The starting design is a 63-residue minibinder whose three helices lie against a largely helical, hydrophobic surface of a metallophosphoesterase from unclassified Theionarchaea.

Target sequence: MDVVISDLHIGHPDSTFSSSGAEDIFKHFVQEIEEIDSVGKLILLGDVFDFWIENLSIVLKRWSLFLEKVGEITDEVIYVPGNHDHHFLVSCKEMENAKKLEVGAVPDYSFRDLLKYEYPKRDSDFIEMKLLTGVLPGLQDVHIQLFYPEYSYEWKKKEIILRHGHYLDSGLFRLMPWLFEFLGGKIKSEKDFEAVNTPIYEHLYWTGKIEEIRTFYRILYKLYKTAEWCYKKDKHRDLKTRKKDIERFFATFKRDRPDILVLGHTHVADRKILGDMEILNSGCWVRESGIDHSNTYLTIGDDLKIRKVGGGVIFDTSSTI

Starting binder sequence: MRSIAELSDEELRKAFRHILKFAEEESPRDGFEVAHYIYVQSGNYKLVKNLFLEVYDEFVKSR

The two are predicted to dock like this:
Amino acid sequence: MDVVISDLHIGHPDSTFSSSGAEDIFKHFVQEIEEIDSVGKLILLGDVFDFWIENLSIVLKRWSLFLEKVGEITDEVIYVPGNHDHHFLVSCKEMENAKKLEVGAVPDYSFRDLLKYEYPKRDSDFIEMKLLTGVLPGLQDVHIQLFYPEYSYEWKKKEIILRHGHYLDSGLFRLMPWLFEFLGGKIKSEKDFEAVNTPIYEHLYWTGKIEEIRTFYRILYKLYKTAEWCYKKDKHRDLKTRKKDIERFFATFKRDRPDILVLGHTHVADRKILGDMEILNSGCWVRESGIDHSNTYLTIGDDLKIRKVGGGVIFDTSSTI
Amino acid sequence: MRSIAELSDEELRKAFRHILKFAEEESPRDGFEVAHYIYVQSGNYKLVKNLFLEVYDEFVKSR
Repeated sequence: MDVVISDLHIGHPDSTFSSSGAEDIFKHFVQEIEEIDSVGKLILLGDVFDFWIENLSIVLKRWSLFLEKVGEITDEVIYVPGNHDHHFLVSCKEMENAKKLEVGAVPDYSFRDLLKYEYPKRDSDFIEMKLLTGVLPGLQDVHIQLFYPEYSYEWKKKEIILRHGHYLDSGLFRLMPWLFEFLGGKIKSEKDFEAVNTPIYEHLYWTGKIEEIRTFYRILYKLYKTAEWCYKKDKHRDLKTRKKDIERFFATFKRDRPDILVLGHTHVADRKILGDMEILNSGCWVRESGIDHSNTYLTIGDDLKIRKVGGGVIFDTSSTI
Repeated sequence: MRSIAELSDEELRKAFRHILKFAEEESPRDGFEVAHYIYVQSGNYKLVKNLFLEVYDEFVKSR
């Protein structure tokens, strides 16, 4: 059985892992999945860490006990970065480049060429993730494989694609084509979105300007909340609300739809059918007002189920959107 | 393709006008998120904030 979790936001104060009950909740999670079946792959589907709030060194010092306990679940981990932990992809590749240079090998990847490389998407081609295993003894026997922007494999003769989803059901997708063209570019592939977004993710991580950036966000949010002409247009972040963004993604890039699409990012656990494609969202491990379910996970075993720690199966069938 | 930091003041004003129209017609949350994105990438926080607030005031008054 494979298990999918996303949007843990380790380092953020509203994360489950920042709560007094974190260890008890995670213990119950481990007990629940062990009672269901043995775990093959644990798939971390992005925003595991919140590097927009806390840097890697602080996260590792504060959350090492959780990171070590992952090895108690399985020895095979798939990691697909999201937007909040995108810097971890950059860090892993630069560490690999540095190690190769030390032994006189030519790196197959460099920071300047990050936007030009094809990231691995399937089991036949992956990035071995060594950063965590070197500093955390409990992870020494755990294989962590990094894929981006997606991981895909065959399950019961069906194609599953898993991605964080920050380009599919994000509101930024609606404006990014216009902005890209305004800057003199042309949308031809997903790499064009990476070319625009990767510098932002690195800027958010590296700058000492985080409080100025947050202050301006609060100003914009206040303007948004007080503007009568726009306050009635807000909608929930469920898959039904994001249907057109998902359709536009596949149409724009002329991609074939998989049988099953697994997403995170929106924090809303959900399960829907769009044409012949089943879409699941793994939810989040964040305490957020207006969200009915947190501490959720997807099990991929004999069937697909979305579950809640201490709450059982919350979605066992899909509704058509 | 140019970076956002290479945009002139008038190009920034034009972008903010488009973003506010999108926010009014489609999604205010998404529009304001992209406005914030432009500020983050501009590198000149004080100037770009003042430009946005000027454009916002003009936009609201024209309604």

The binder's opening loop and first helix run along target W178, F182 and L183, and that helix ends beside target W229. The second helix stretches from target Y224 to I200 and H203, and the third rests on target F216, L220 and L223. All structures and binding effects here are computed predictions, not laboratory measurements.

Binder H36 hydrogen-bonds to the backbone of target I213 and sits among I213, F216, Y217 and L220, while binder Y56 touches target L223. Would you expect H36V with Y56D to loosen the hold? Yes, the predicted hold loosens. The pose shifts, V36 only grazes target I200, and D56 finds no steady partner. Lost ring packing is the likely cause, though either mutation could be responsible.

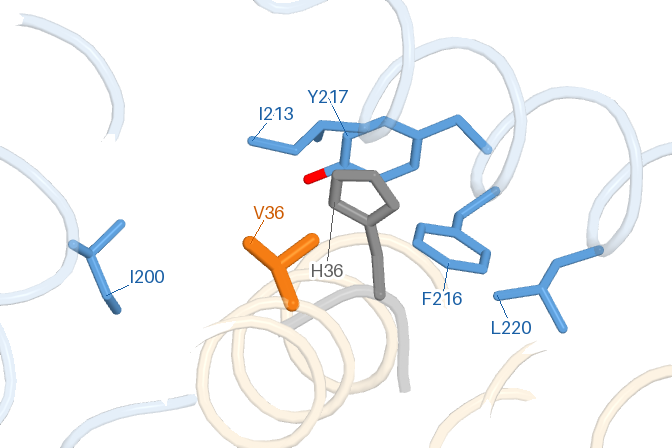
H36V is shown with target I200, I213, F216, Y217 and L220, the old side chain gray, the new orange and the target's residues blue. Dashes in these pictures mark polar contacts in a single prediction; the text goes by what most predictions agree on, which may be fewer bonds.

Binder I4 leans on target L183, and binder Y45 on target E212. True or false: the I4W, Y45M mutant binds less tightly than the incumbent, the best design so far? True, it is predicted to bind less tightly. W4 adds target L179, and M45 moves to target I213, which binder H36 leaves. These contacts do not clearly explain the loss.

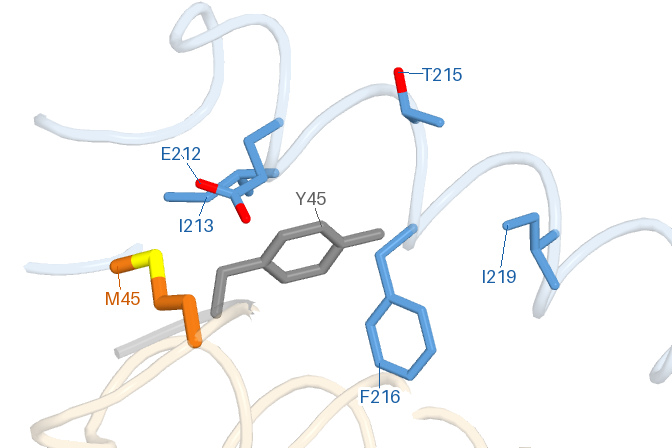
Y45M is shown with target E212, I213 and F216.

Binder Q41, in the second helix, rests against target I200. Up, down or flat: how does Q41I affect binding? Predicted binding goes up, and this mutant becomes the incumbent. I41 keeps I200 and adds target H203, while binder Y39 gains target E212 and I213. A nonpolar side chain probably suits this patch better than an amide, which is costly to bury without hydrogen-bond partners.

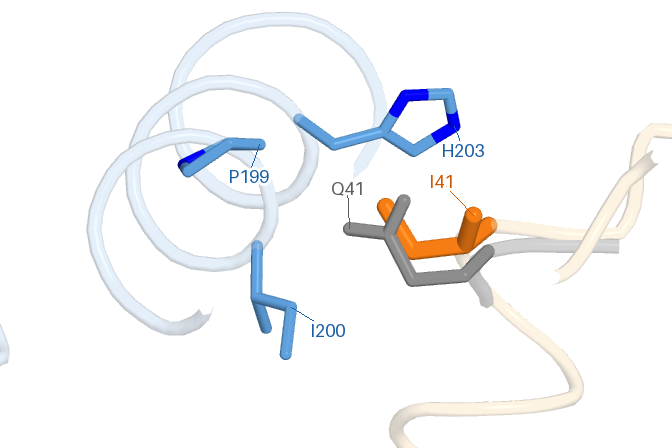
Q41I is shown with target P199, I200 and H203.

Binder M1 lies against target F180 and L183 through G185. Binder E24 touches target W229 and makes a backbone hydrogen bond to K233. Does M1W with E24I improve complementarity? No, predicted binding worsens greatly. The mutant cannot be placed reliably on the target, so no contacts are available to explain why.

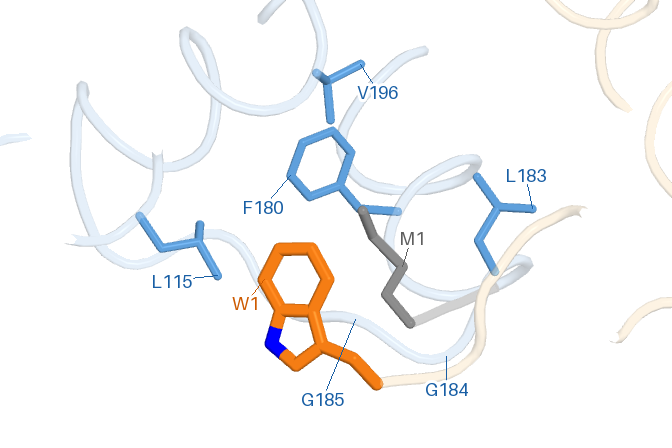
M1W is laid onto the earlier design's pose beside target F180, L183, G184 and G185.

Binder K14, in the first helix, lies on target F182. Does the charge reversal K14E leave binding intact? Yes, predicted binding is essentially untouched, and the incumbent stays. E14 still meets F182, suggesting that the side chain's carbon stem matters more here than its charge.

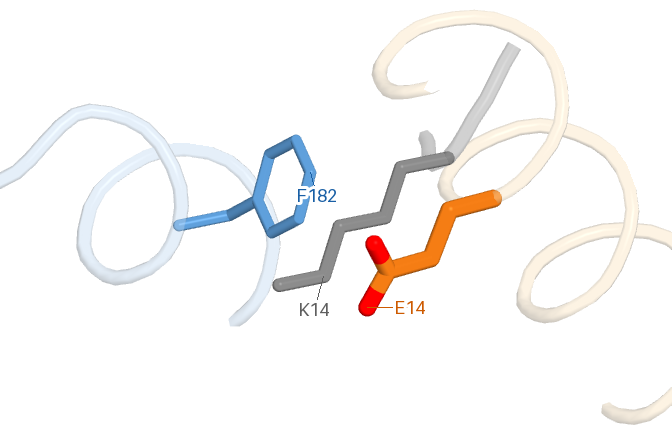
K14E is shown with target F182.

Binder E24 sits near the end of the first helix, against target W229 and K233. Is binding lower or higher after E24D? It is predicted to be lower. D24 keeps both contacts, but binder A23 and P28 lose W229, and binder R29 loses target Y224. Since the charge is unchanged, aspartate's shorter reach or weaker helix preference may unsettle this corner.

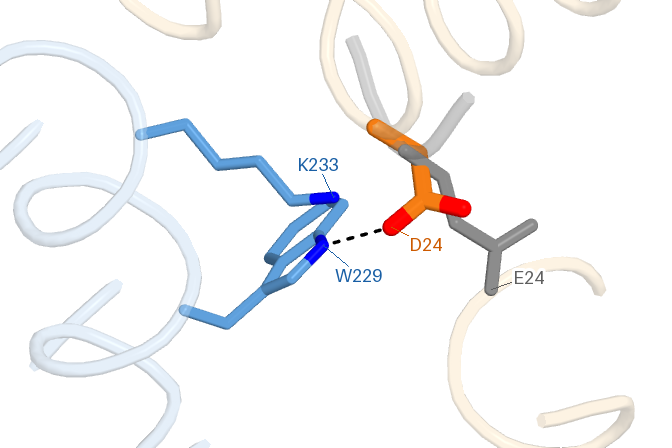
E24D is shown with target W229 and K233.

Binder Y56, in the third helix, meets target L223. Would you expect Y56W to loosen the hold? No, the modelled hold is about the same, and the incumbent keeps its tyrosine. W56 adds target W229, but binder R29 loses target Y224 and binder F32 loses target L220, so gains and losses may cancel.

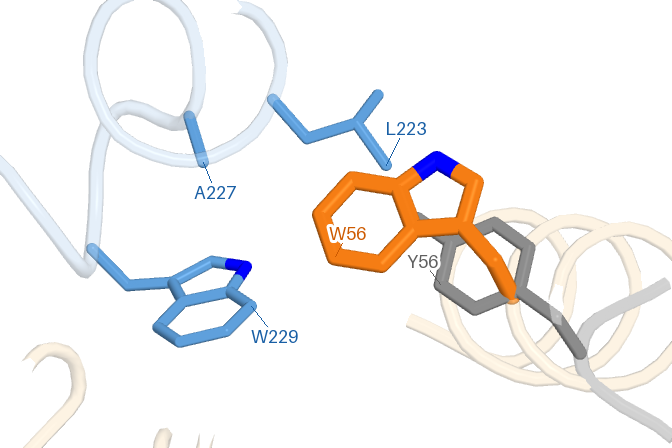
Y56W is shown with target L223, A227 and W229.

Binder R2 shares a backbone-to-backbone hydrogen bond with target L183, and binder H18 rests on target W178. True or false: R2W with H18V binds less tightly than the incumbent? True, the computed binding is weaker. V18 still touches W178, but W2 trades the hydrogen bond for packing, and binder M1 loses target L183 through G185. The bulky indole may displace the opening loop, though H18V could contribute.

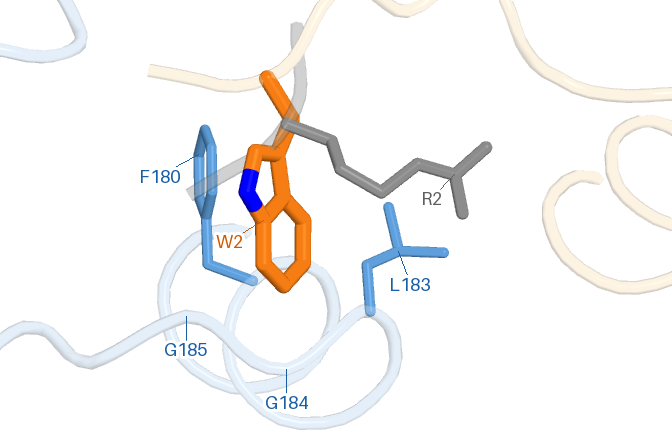
R2W is shown with target F180, L183, G184 and G185.

Binder F32 nestles among target L220, L223, Y224 and C230, and binder Y45 touches target E212 and I213. Up, down or flat: what does F32R with Y45V do to binding? Predicted binding goes far down, and no dependable pose emerges. Putting a charge into a hydrophobic hollow is a plausible cause, but its effect cannot be separated from that of Y45V.

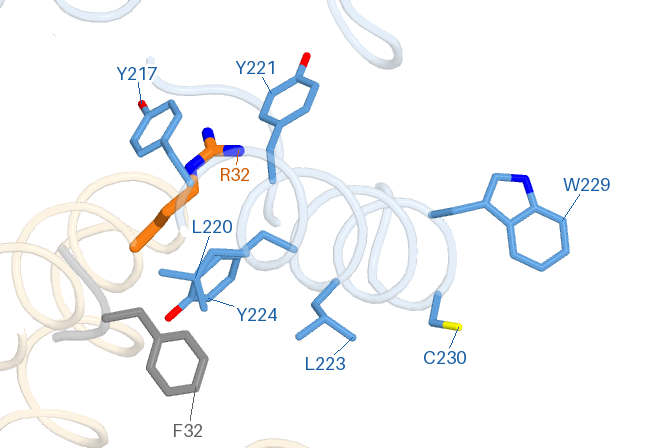
F32R is shown with target L220, L223, Y224 and C230.

Binder V40 contacts target H203, L204 and I213, with a backbone hydrogen bond to H203. Does V40Q improve complementarity? No, modelled binding worsens. Q40 keeps I213 and hydrogen-bonds to target T207, but gives up H203 and L204, while binder I41 loses target I200. The new bond apparently fails to repay the lost packing.

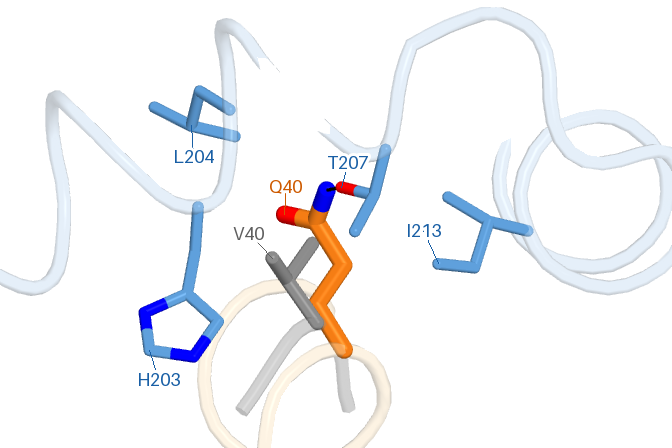
V40Q is shown with target H203, L204, T207 and I213.

In the incumbent, H36 touches target Y217 and L220, and I41 touches target I200 and H203. Does H36F with I41M leave binding intact? Yes, and it improves predicted binding, so both mutations are carried forward. F36 adds target L204 and I213, and M41 adds target P199. A nonpolar ring and a longer, flexible chain probably fill this surface more fully, although neither can be credited alone.

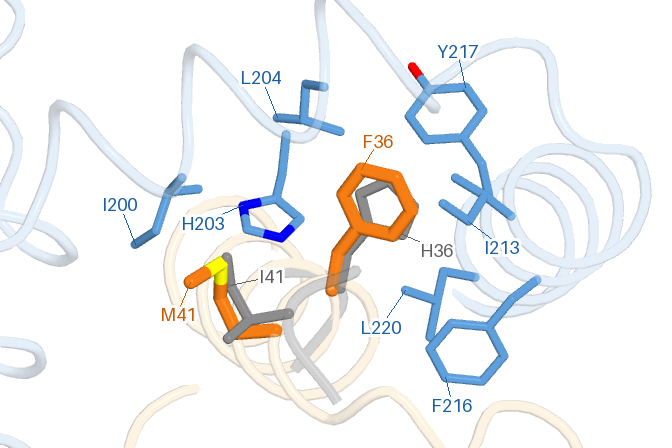
H36F and I41M are shown with target I200, H203, L204, I213, Y217 and L220.

Binder E24 still meets target W229 and K233. Binder D30, near target D169, hydrogen-bonds to target S170 and G171 and forms a salt bridge with R242. Is binding lower or higher after E24W with D30H? Lower, by prediction. W24 only brushes target C230 and K233, and binder A23 and P28 lose W229. H30 hydrogen-bonds to D169 and S170 but lacks the salt bridge. Either disruption could account for the decline.

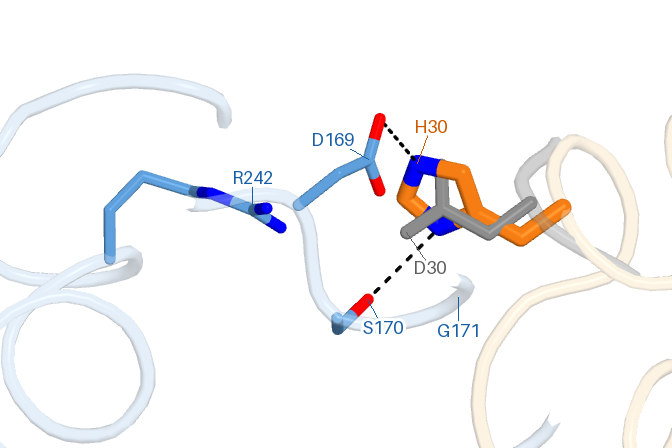
D30H is shown with target D169, S170, G171 and R242.

Binder R29 lies on target Y224, makes a backbone hydrogen bond to D234 and sits near the like-charged R237. Binder M41 spans target P199, I200 and H203. Would you expect R29E with M41L to loosen the hold? Yes, the predicted hold loosens. E29 keeps Y224 but loses the hydrogen bond, and L41 reaches only I200. These losses seem to outweigh any relief from charge repulsion.

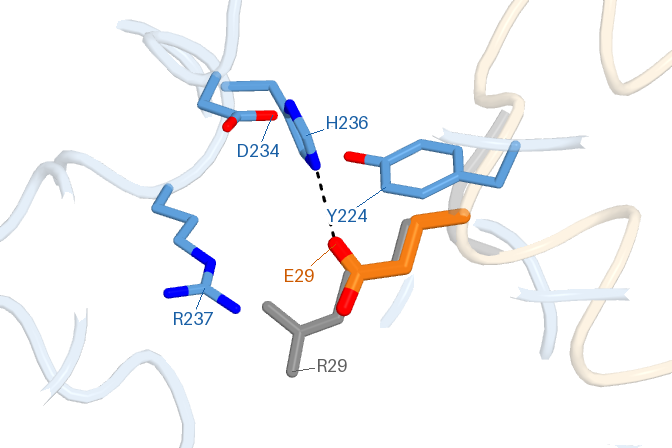
R29E is shown with target Y224, D234 and R237.

Binder V40 sits against target H203 and L204, next to binder M41 on target P199, I200 and H203. True or false: V40Y with M41D binds less tightly than the incumbent? True, it is predicted to bind far less tightly. Y40 widens its contacts and hydrogen-bonds to the backbone of P199, but D41 has no stable contact. A carboxylate probably suits this patch poorly, and the tyrosine may also crowd it.

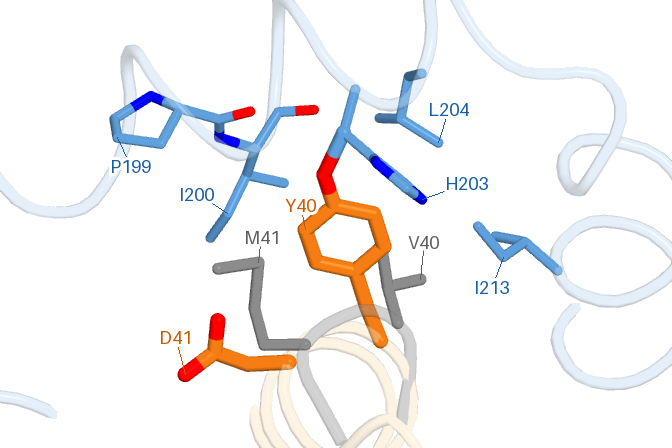
V40Y and M41D are shown with target P199, I200, H203, L204 and I213.

The best design overall carries H36F and Q41M, the latter reached by way of I41. It is predicted to bind far better than the start, with a confidently modelled interface.

Final binder sequence: MRSIAELSDEELRKAFRHILKFAEEESPRDGFEVAFYIYVMSGNYKLVKNLFLEVYDEFVKSR

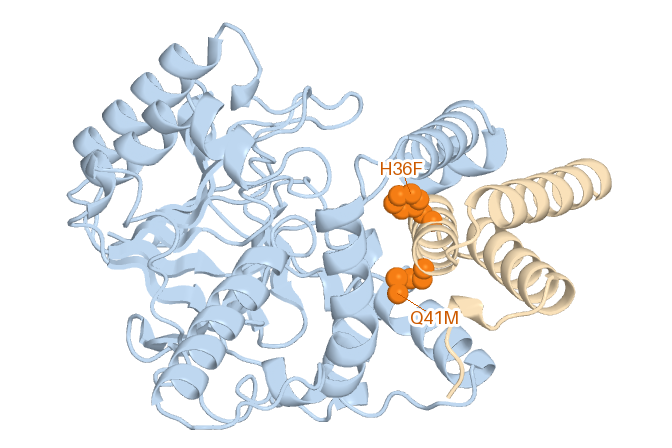
The final complex has the target in pale blue and the binder in pale orange, with the changed side chains F36 and M41 as orange spheres.

For this target, the predictions favor a hydrophobic face on the binder's second helix. That means an aromatic ring at 32 against target L223 and Y224, phenylalanine at 36 among target L204, I213, Y217 and L220, and a compact nonpolar residue at 40. Position 41 does best with a nonpolar side chain that reaches both target I200 and H203, as isoleucine and methionine do.

Around that core, they favor keeping binder M1 and R2 by target L183, glutamate at 24 by target W229, and aspartate at 30 by target R242, though of these only position 24 is tested alone. Binder position 14 accepts lysine or glutamate, and 56 accepts tyrosine or tryptophan. The predictions argue against glutamine at 40 and aspartate at 24 and, on the evidence of paired mutations, against charge at 32 or 41, a small residue at 36, and tryptophan in the opening loop.